# Antibody design against a Burkholderiales antibiotic biosynthesis monooxygenase

Target sequence: MPNASASDPAAPVFRVDKFVVPAEALPEVIAQIKRVHTILEKVPGCLRRRVLSQTGGAGEFNVINYIEWASADAIAAAVQLVQQQFEHEGFDPAAFMKQLGVRADMGFYSEV

Starting Fv, with heavy chain (HC) and light chain (LC) each numbered sequentially: VH: EVQLVESGGGLVQPGGSLRLSCAASGFPVILNEMHWVRQAPGKGLEWVGWIDVYDFSKDYADSVKGRFTISADTSKNTAYLQMNSLRAEDTAVYYCARLLRALNYWGQGTLVTVSS VL: DIQMTQSPSSLSASVGDRVTITCRASQDIDNKLAWYQQKPGKAPKLLIYSASSLQSGVPSRFSGSGSGTDFTLTISSLQPEDFATYYCQQGYSSLYTFGQGTKVEIK

Predicted complex (target, then binder):
């Protein structure tokens, strides 16, 4: 019975953000996620990026942002780049989601 | 093993400033919300604030908003609480804690005394 | 602002007793409620998260129940080491407020 530990700083880390996005907000939300993915394409430790749309099932989350990181150490530089871009644009992610009526469930995961 | 060690507490005069550190080991702070919680002598727990470095978000209790700032240095795996314009009612043991669904690991605390 | 009100403020009980502590939220917080134990001179320890989920390493005599606004922590058979103060905390809003605490004395 594996004892899953998230303590290994060299292990791959998976970021999964699940959203409930009103239909009228879908294009703007997806476009914003893709703008961040464009920044992350240049980050060596950002191994994979996906924006997913719900195509079946009874679950309430209709959009997923999925990012694979090589390690926790790889994330710090990427966060600074995204933060600098958001500050330059005057973009506030929390205000953006509130104005569009988006609910989120965000977290980090490790493969077991 | 997960450990949180607070430091930087001490005696300070009203109106003064103090910076607390929370050195984390066994997990990366960038993957977790880091919280500060205080407890005045003989009193209950009071939530102070939190930071999530990954999504650039923070929040603070009204009693400290505008005076306290939470930050983190991912290269040192350390969270910080900068306390300015200190008042007598800020006297407390200050804990840092890691959020994973709830505050599942706590440091042992550092005492801050605000007195003339 | 979500206020968390615990009852009772303190209680005395004998070893082996069933102890019940309640926590009321000023608004619906779904199941976003945690319970902590704190012994004198020590940091708090997480007991229950998500209203009813037992934290790893916590004895099974502890259980939590409730949703919405009314929550209960139960100790099914009080042990001498359970002398402590207990706190609830909501995690529904970004402000993470605590209840005022319930002191459990062994007598």
């Amino acid at each position: 019975m594996p004892n899953a530990s998230a303590s290994d700083p060299a292990a791959p880390v998976f970021r999964v953000d699940k959203f409930v996005v009103p239909a009228e907000a879908l294009p703007e939300v997806i476009a914003q996620i893709k703008r961040v993915h464009t920044i992350l394409e240049k980050v060596p430790g950002c191994l994979r990026r996906r924006v997913l749309s719900q195509t079946g099932g009874a679950g309430e989350f209709n959009v997923i942002n999925y990012i694979e990181w090589a390690s926790a150490d790889a994330i710090a530089a990427a966060v600074q780049l995204v933060q600098q871009q958001f500050e330059h644009e005057g973009f506030d992610p929390a205000a953006f989601m509130k104005q569009l009526g988006v609910r989120a469930d965000m977290g980090f995961y490790s493969e077991v | 093993e997960v450990q949180l060690v607070e430091s930087g507490g001490g005696l300070v005069q009203p109106g003064g400033s103090l910076r607390l550190s929370c050195a984390a080991s066994g997990f990366p702070v960038i993957l977790n919300e880091m919280h500060w919680v205080r407890q005045a002598p003989g009193k209950g727990l009071e939530w102070v604030g939190w930071i999530d470095v990954y999504d650039f978000s923070k929040d603070y209790a009204d009693s400290v908003k505008g005076r306290f700032t939470i930050s983190a240095d991912t290269s040192k795996n350390t969270a910080y609480l900068q306390m300015n314009s200190l008042r007598a009612e800020d006297t407390a043991v200050y804990y840092c804690a890691r959020l994973l669904r709830a505050l599942n690991y706590w440091g042992q605390g550092t005492l801050v005394t605000v007195s003339s | 602002d979500i206020q968390m009100t615990q009852s009772p403020s303190s209680l005395s009980a004998s070893v082996g007793d069933r102890v019940t502590i309640t926590c009321r939220a000023s608004q619906d917080i779904d199941n976003k409620l945690a319970w902590y134990q704190q012994k004198p001179g020590k940091a708090p320890k997480l007991l229950i998260y998500s209203a009813s989920s037992l934290q790893s390493g916590v004895p099974s005599r502890f259980s939590g129940s409730g949703s919405g606004t009314d929550f209960t922590l139960t100790i099914s058979s009080l042990q001498p080491e359970d002398f402590a103060t207990y706190y609830c905390q909501q995690g529904y809003s970004s402000l993470y407020t605590f209840g005022q605490g319930t002191k459990v004395e062994i007598k």

All structures and binding effects here are model predictions, not experimental findings.

## HC P28K

Q: What does HC P28K do to the interaction with the target?

A: It is predicted to tighten it. In CDR-H1, proline rests against target A72. Lysine keeps that contact and adds a salt bridge to target D73, the likely source of the gain. This candidate becomes the running best.

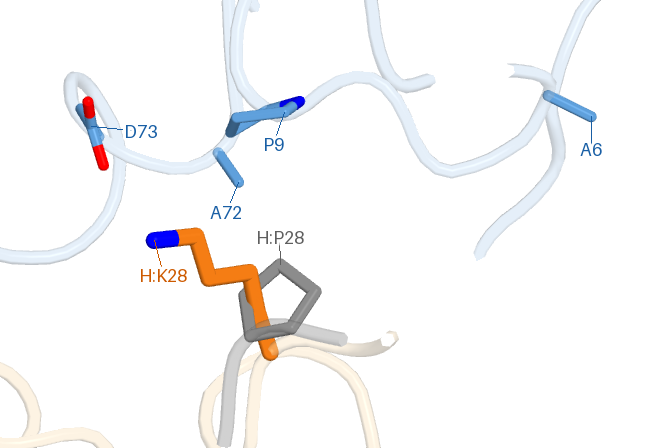
HC P28K near target A72 and D73, with the old side chain gray, the new one orange and target residues blue. Only one of the repeated predictions is pictured each time, with dashes for its possible hydrogen bonds; the description keeps to bonds found in a majority of the models.

## HC L31I

Q: Would HC L31I strengthen the binder's grip?

A: No, predicted binding stays roughly where it was. Both isomers meet target V13, A72 and F108, so this nonpolar patch seems to accept either. HC I30 also picks up target V79, but the swap is not kept.

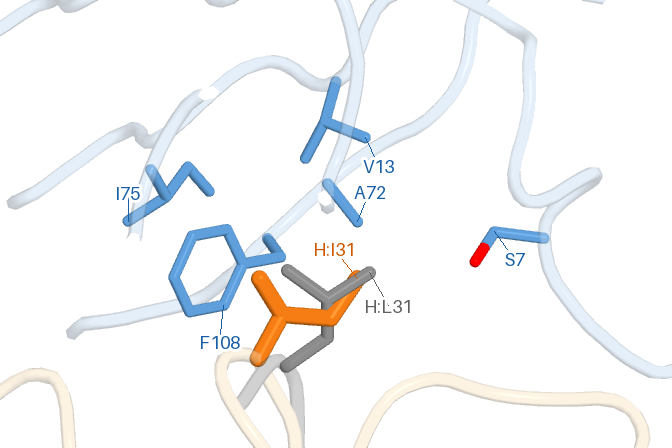
HC L31I beside target V13, A72, I75 and F108.

## HC F56W

Q: Is HC F56W likely to strengthen binding?

A: No, it is predicted to weaken it. In CDR-H2, phenylalanine lies along a target helix, against V79, V82, Q83 and F86. Tryptophan keeps only V79 and Q83, suggesting that its larger ring cannot settle against the other two. HC F56 stays.

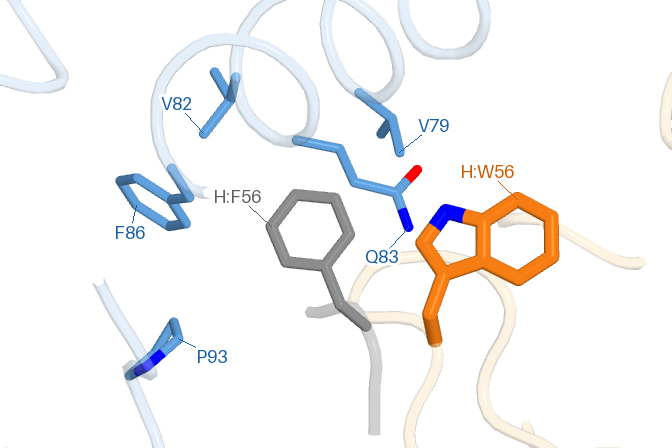
HC F56W with target V79, V82, Q83 and F86.

## HC G26Y and HC L31Y

Q: What do HC G26Y and HC L31Y do to affinity?

A: They lower predicted affinity. HC G26 only grazes target S7, and its replacement finds no lasting partner. HC Y31 keeps leucine's contacts and adds target I75, but the salt bridge from HC K28 to target D73 disappears. That loss may matter, though neither swap can be singled out. Both are dropped.

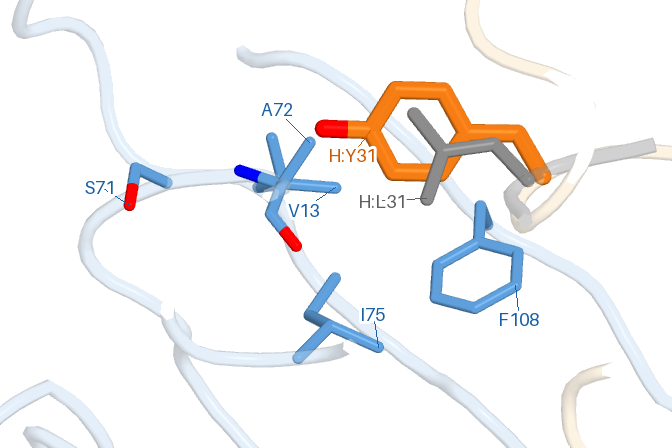
HC L31Y among target V13, A72, I75 and F108.

## HC G26N

Q: Is the HC G26N variant predicted to be the better binder?

A: No, it is predicted to be far worse. A faint touch on target S7 becomes one on A6, which hardly explains the drop. Glycine may allow a backbone shape that CDR-H1 needs, and it stays.

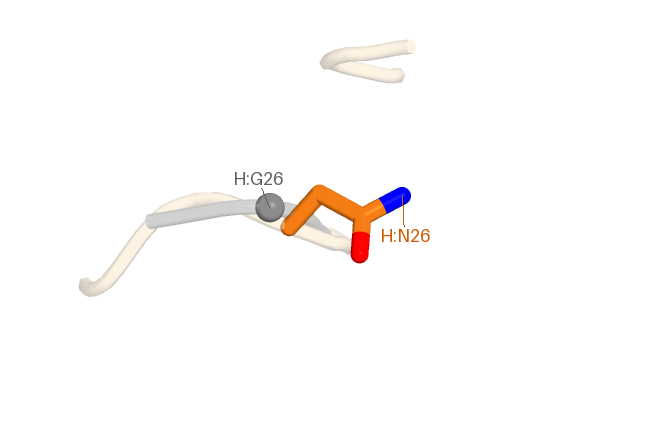
HC G26N, with no target residue close enough to be drawn.

## HC K28W, HC I30F, HC Y54E and HC F56L

Q: How do HC K28W, I30F, Y54E and F56L affect the interaction?

A: They are predicted to loosen it greatly, and the binder can no longer be placed reliably. The swaps remove the charge paired with target D73 and alter the side chains on target I75, A76 and F86. They also put a carboxylate where tyrosine meets target R15, W69, I75 and F108, a mostly nonpolar site. Any of these could contribute, and none is kept.

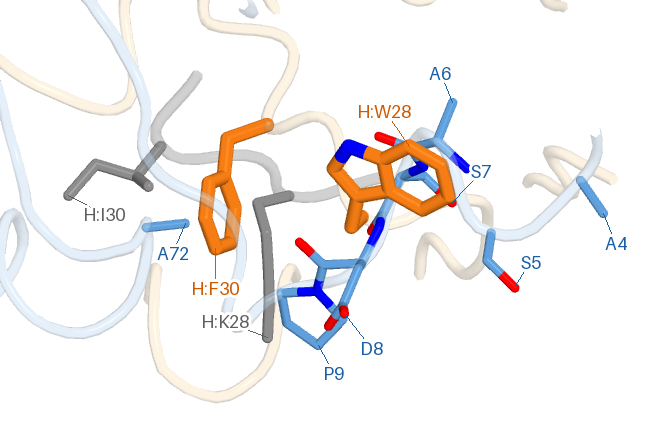
HC I30F and K28W laid onto the earlier design's pose, near target residues A4 to P9 and A72.

## HC F56Y

Q: Would HC F56Y give a firmer grip?

A: No, the modelled grip weakens. Like tryptophan, tyrosine keeps target V79 and Q83 but loses V82 and F86, and HC Y54 also slips off target W69. Even an added hydroxyl seems to fit this spot poorly. The running best is unchanged.

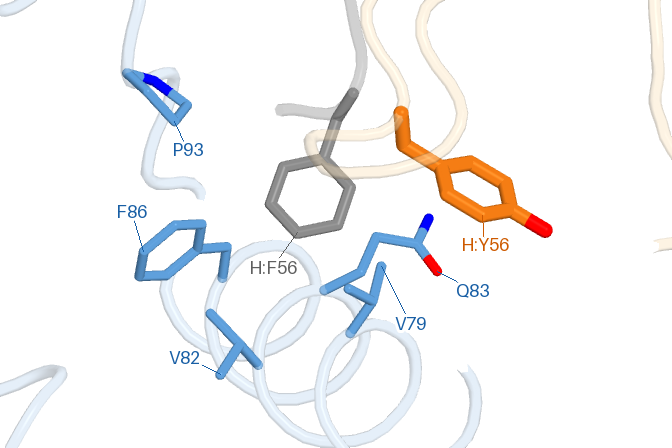
HC F56Y with target V79, V82, Q83 and F86.

## HC I30V and HC Y54W

Q: Are HC I30V and HC Y54W likely to strengthen binding?

A: No, they are predicted to weaken it sharply. Valine keeps target I75 and A76 and adds V79. Tryptophan keeps all of tyrosine's partners and adds target L40 and V79. These contacts do not explain the result, although the bulkier ring might strain the fit. Neither swap is kept.

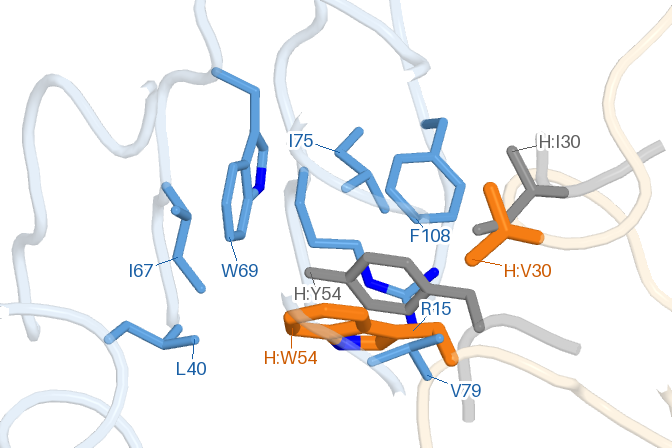
HC Y54W and I30V among target R15, L40, W69, I75, V79 and F108.

## HC F56L and HC L100Q

Q: What happens to affinity with HC F56L and HC L100Q?

A: Predicted affinity falls steeply. HC L56 retains only target Q83, giving up V79, V82 and F86, and HC Y54 loses target W69. HC position 100, in CDR-H3, has no stable contact before or after. The lost packing is a plausible cause, but an effect on CDR-H3 cannot be excluded. Both swaps are dropped.

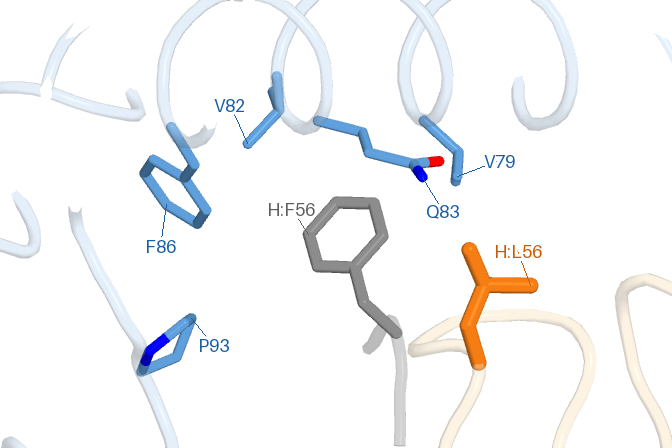
HC F56L with target V79, V82, Q83 and F86.

## HC L31F

Q: Is the HC L31F variant predicted to bind better?

A: No, it is predicted to bind far worse. The ring keeps target V13, A72 and F108 and adds I75, while HC I30 gains target V79. However, HC K28 leaves target A72 and HC Y54 leaves target W69. As with tyrosine here, a ring seems to unsettle other contacts. HC L31 stays.

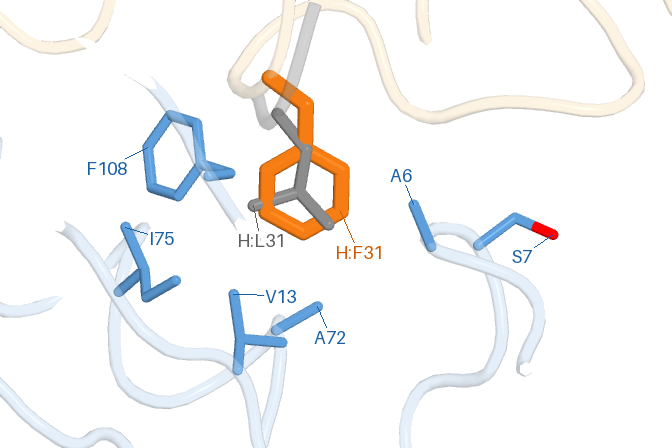
HC L31F beside target V13, A72, I75 and F108.

## HC I30W, HC D55A, HC F56I and LC S93T

Q: What do HC I30W, D55A and F56I, with LC S93T, do to the interaction?

A: They are predicted to tighten it. HC W30 keeps target I75 and A76, adds A72 and hydrogen-bonds to its backbone, presumably through the indole NH. HC I56 gives up target V79 but holds V82, Q83 and F86. HC A55 forfeits aspartate's salt bridge to target R15, and LC position 93 makes no stable contact either way.

Nearby, HC Y54 gains a hydrogen bond to target W69, HC L31 trades target V13 for I75, and HC K28 loses target A72 and D73. The new bonds and packing may outweigh the lost salt bridges, but no single swap can be credited. All four enter the running best.

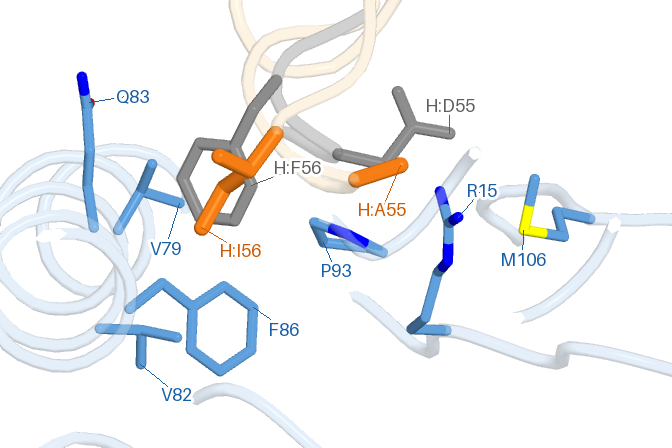
HC F56I and D55A near target R15, V82, Q83, F86 and M106.

## HC L31I and LC Y92R

Q: Would HC L31I with LC Y92R strengthen the grip?

A: Yes, the predicted grip is stronger. HC I31 keeps target A72 and F108 but releases I75, and LC position 92 has no lasting contact as either residue. HC K28 regains its salt bridge to target D73, and framework residue HC T74 hydrogen-bonds to target Q80, which may explain the gain. HC L31I alone was neutral in an earlier background, so the credit is uncertain. Both swaps are carried forward.

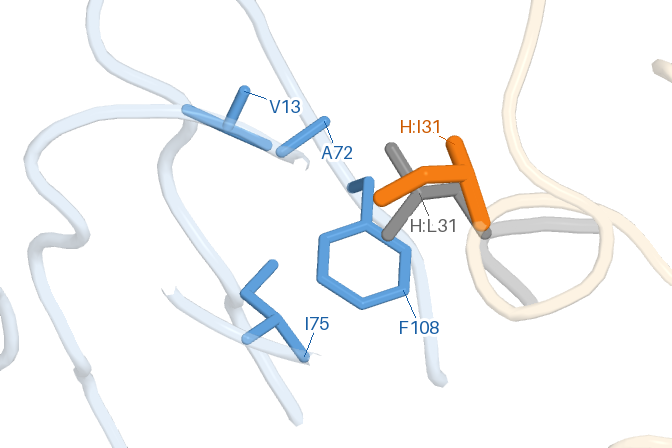
HC L31I with target V13, A72, I75 and F108.

## HC K28V, HC W30F, HC I56P and LC S56D

Q: Are HC K28V, W30F and I56P, with LC S56D, likely to improve binding?

A: No, much weaker binding is expected. Valine touches target A72 but cannot pair with D73. Phenylalanine still covers target I75 and A76 but lacks the donor for A72's backbone. Proline loses target V82 and F86, and LC position 56 remains without a stable contact. HC T74 also loses its bond to target Q80. A new backbone hydrogen bond between HC V53 and target Q83 apparently cannot compensate, and all four swaps are dropped.

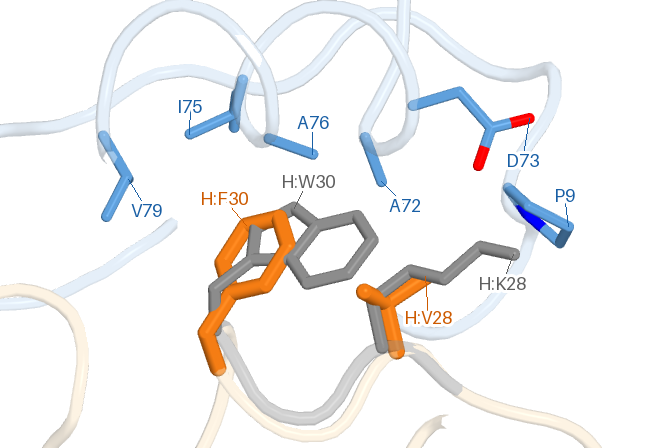
HC W30F and K28V near target A72, D73, I75 and A76.

## HC I31A and HC Y105F

Q: What do HC I31A and HC Y105F do to affinity?

A: They lower predicted affinity greatly. Alanine keeps target F108 but loses A72, probably underfilling the patch. HC position 105 has no lasting target contact in either form, though an indirect effect is possible. The running best stands.

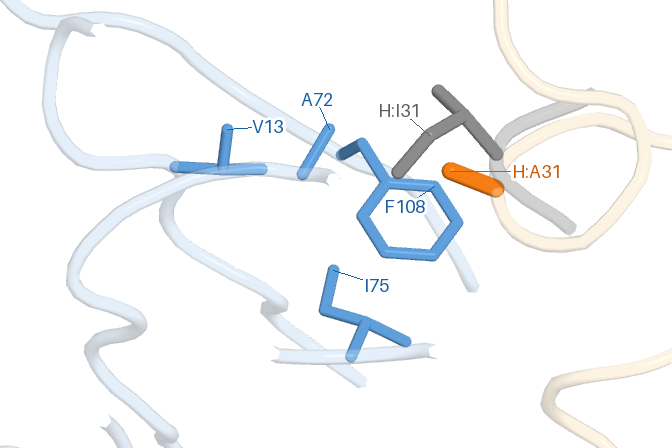
HC I31A with target V13, A72, I75 and F108.

## HC G26D and HC Y54N

Q: Is the variant with HC G26D and HC Y54N predicted to be the better binder?

A: No, it is predicted to be far worse, and no reliable binding arrangement emerges. Asparagine is probably too small and polar to replace the ring against target R15, W69, I75 and F108. HC G26 has no stable contact, but replacing it alone was costly before, so either swap could be responsible. Neither is kept.

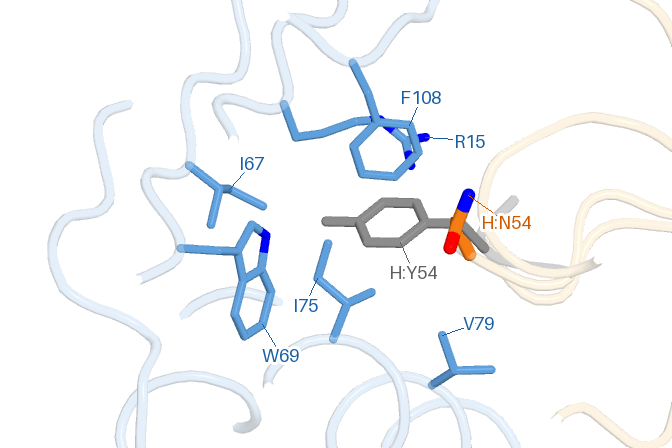
HC Y54N among target R15, W69, I75 and F108.

## The best design and what the target wants

The best design carries HC P28K, I30W, L31I, D55A and F56I, plus LC Y92R and S93T. It is predicted to bind far better than the start, with a confidently modelled interface.

Final sequence: VH: EVQLVESGGGLVQPGGSLRLSCAASGFKVWINEMHWVRQAPGKGLEWVGWIDVYAISKDYADSVKGRFTISADTSKNTAYLQMNSLRAEDTAVYYCARLLRALNYWGQGTLVTVSS VL: DIQMTQSPSSLSASVGDRVTITCRASQDIDNKLAWYQQKPGKAPKLLIYSASSLQSGVPSRFSGSGSGTDFTLTISSLQPEDFATYYCQQGRTSLYTFGQGTKVEIK

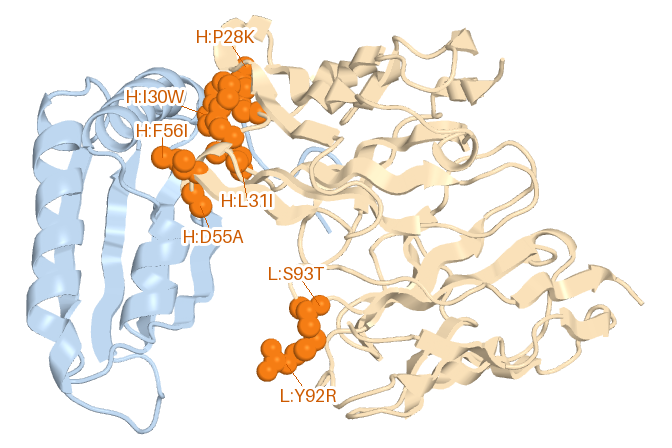
The final complex, with the target pale blue, the binder pale orange and side chains that differ from the start as orange spheres.

The predictions favor a mostly hydrophobic interface carried by CDR-H1 and CDR-H2. They prefer tyrosine at HC 54 against target R15, W69, I75 and F108, and a medium aliphatic residue at HC 31 against target A72 and F108. At HC 56, isoleucine or phenylalanine reaches target V82 and F86. Polar support comes from HC K28 to target D73, HC W30 to the backbone of target A72, and HC T74 to target Q80. Of the retained swaps, only HC P28K shows a gain on its own.

The predictions disfavor replacing HC G26, aromatic rings at HC 31, and tryptophan or tyrosine at HC 56. Candidates that replace HC Y54, shrink HC 31 to alanine, or put leucine or proline at HC 56 also fare poorly, though always alongside other swaps. Fit appears to matter more here than extra bulk.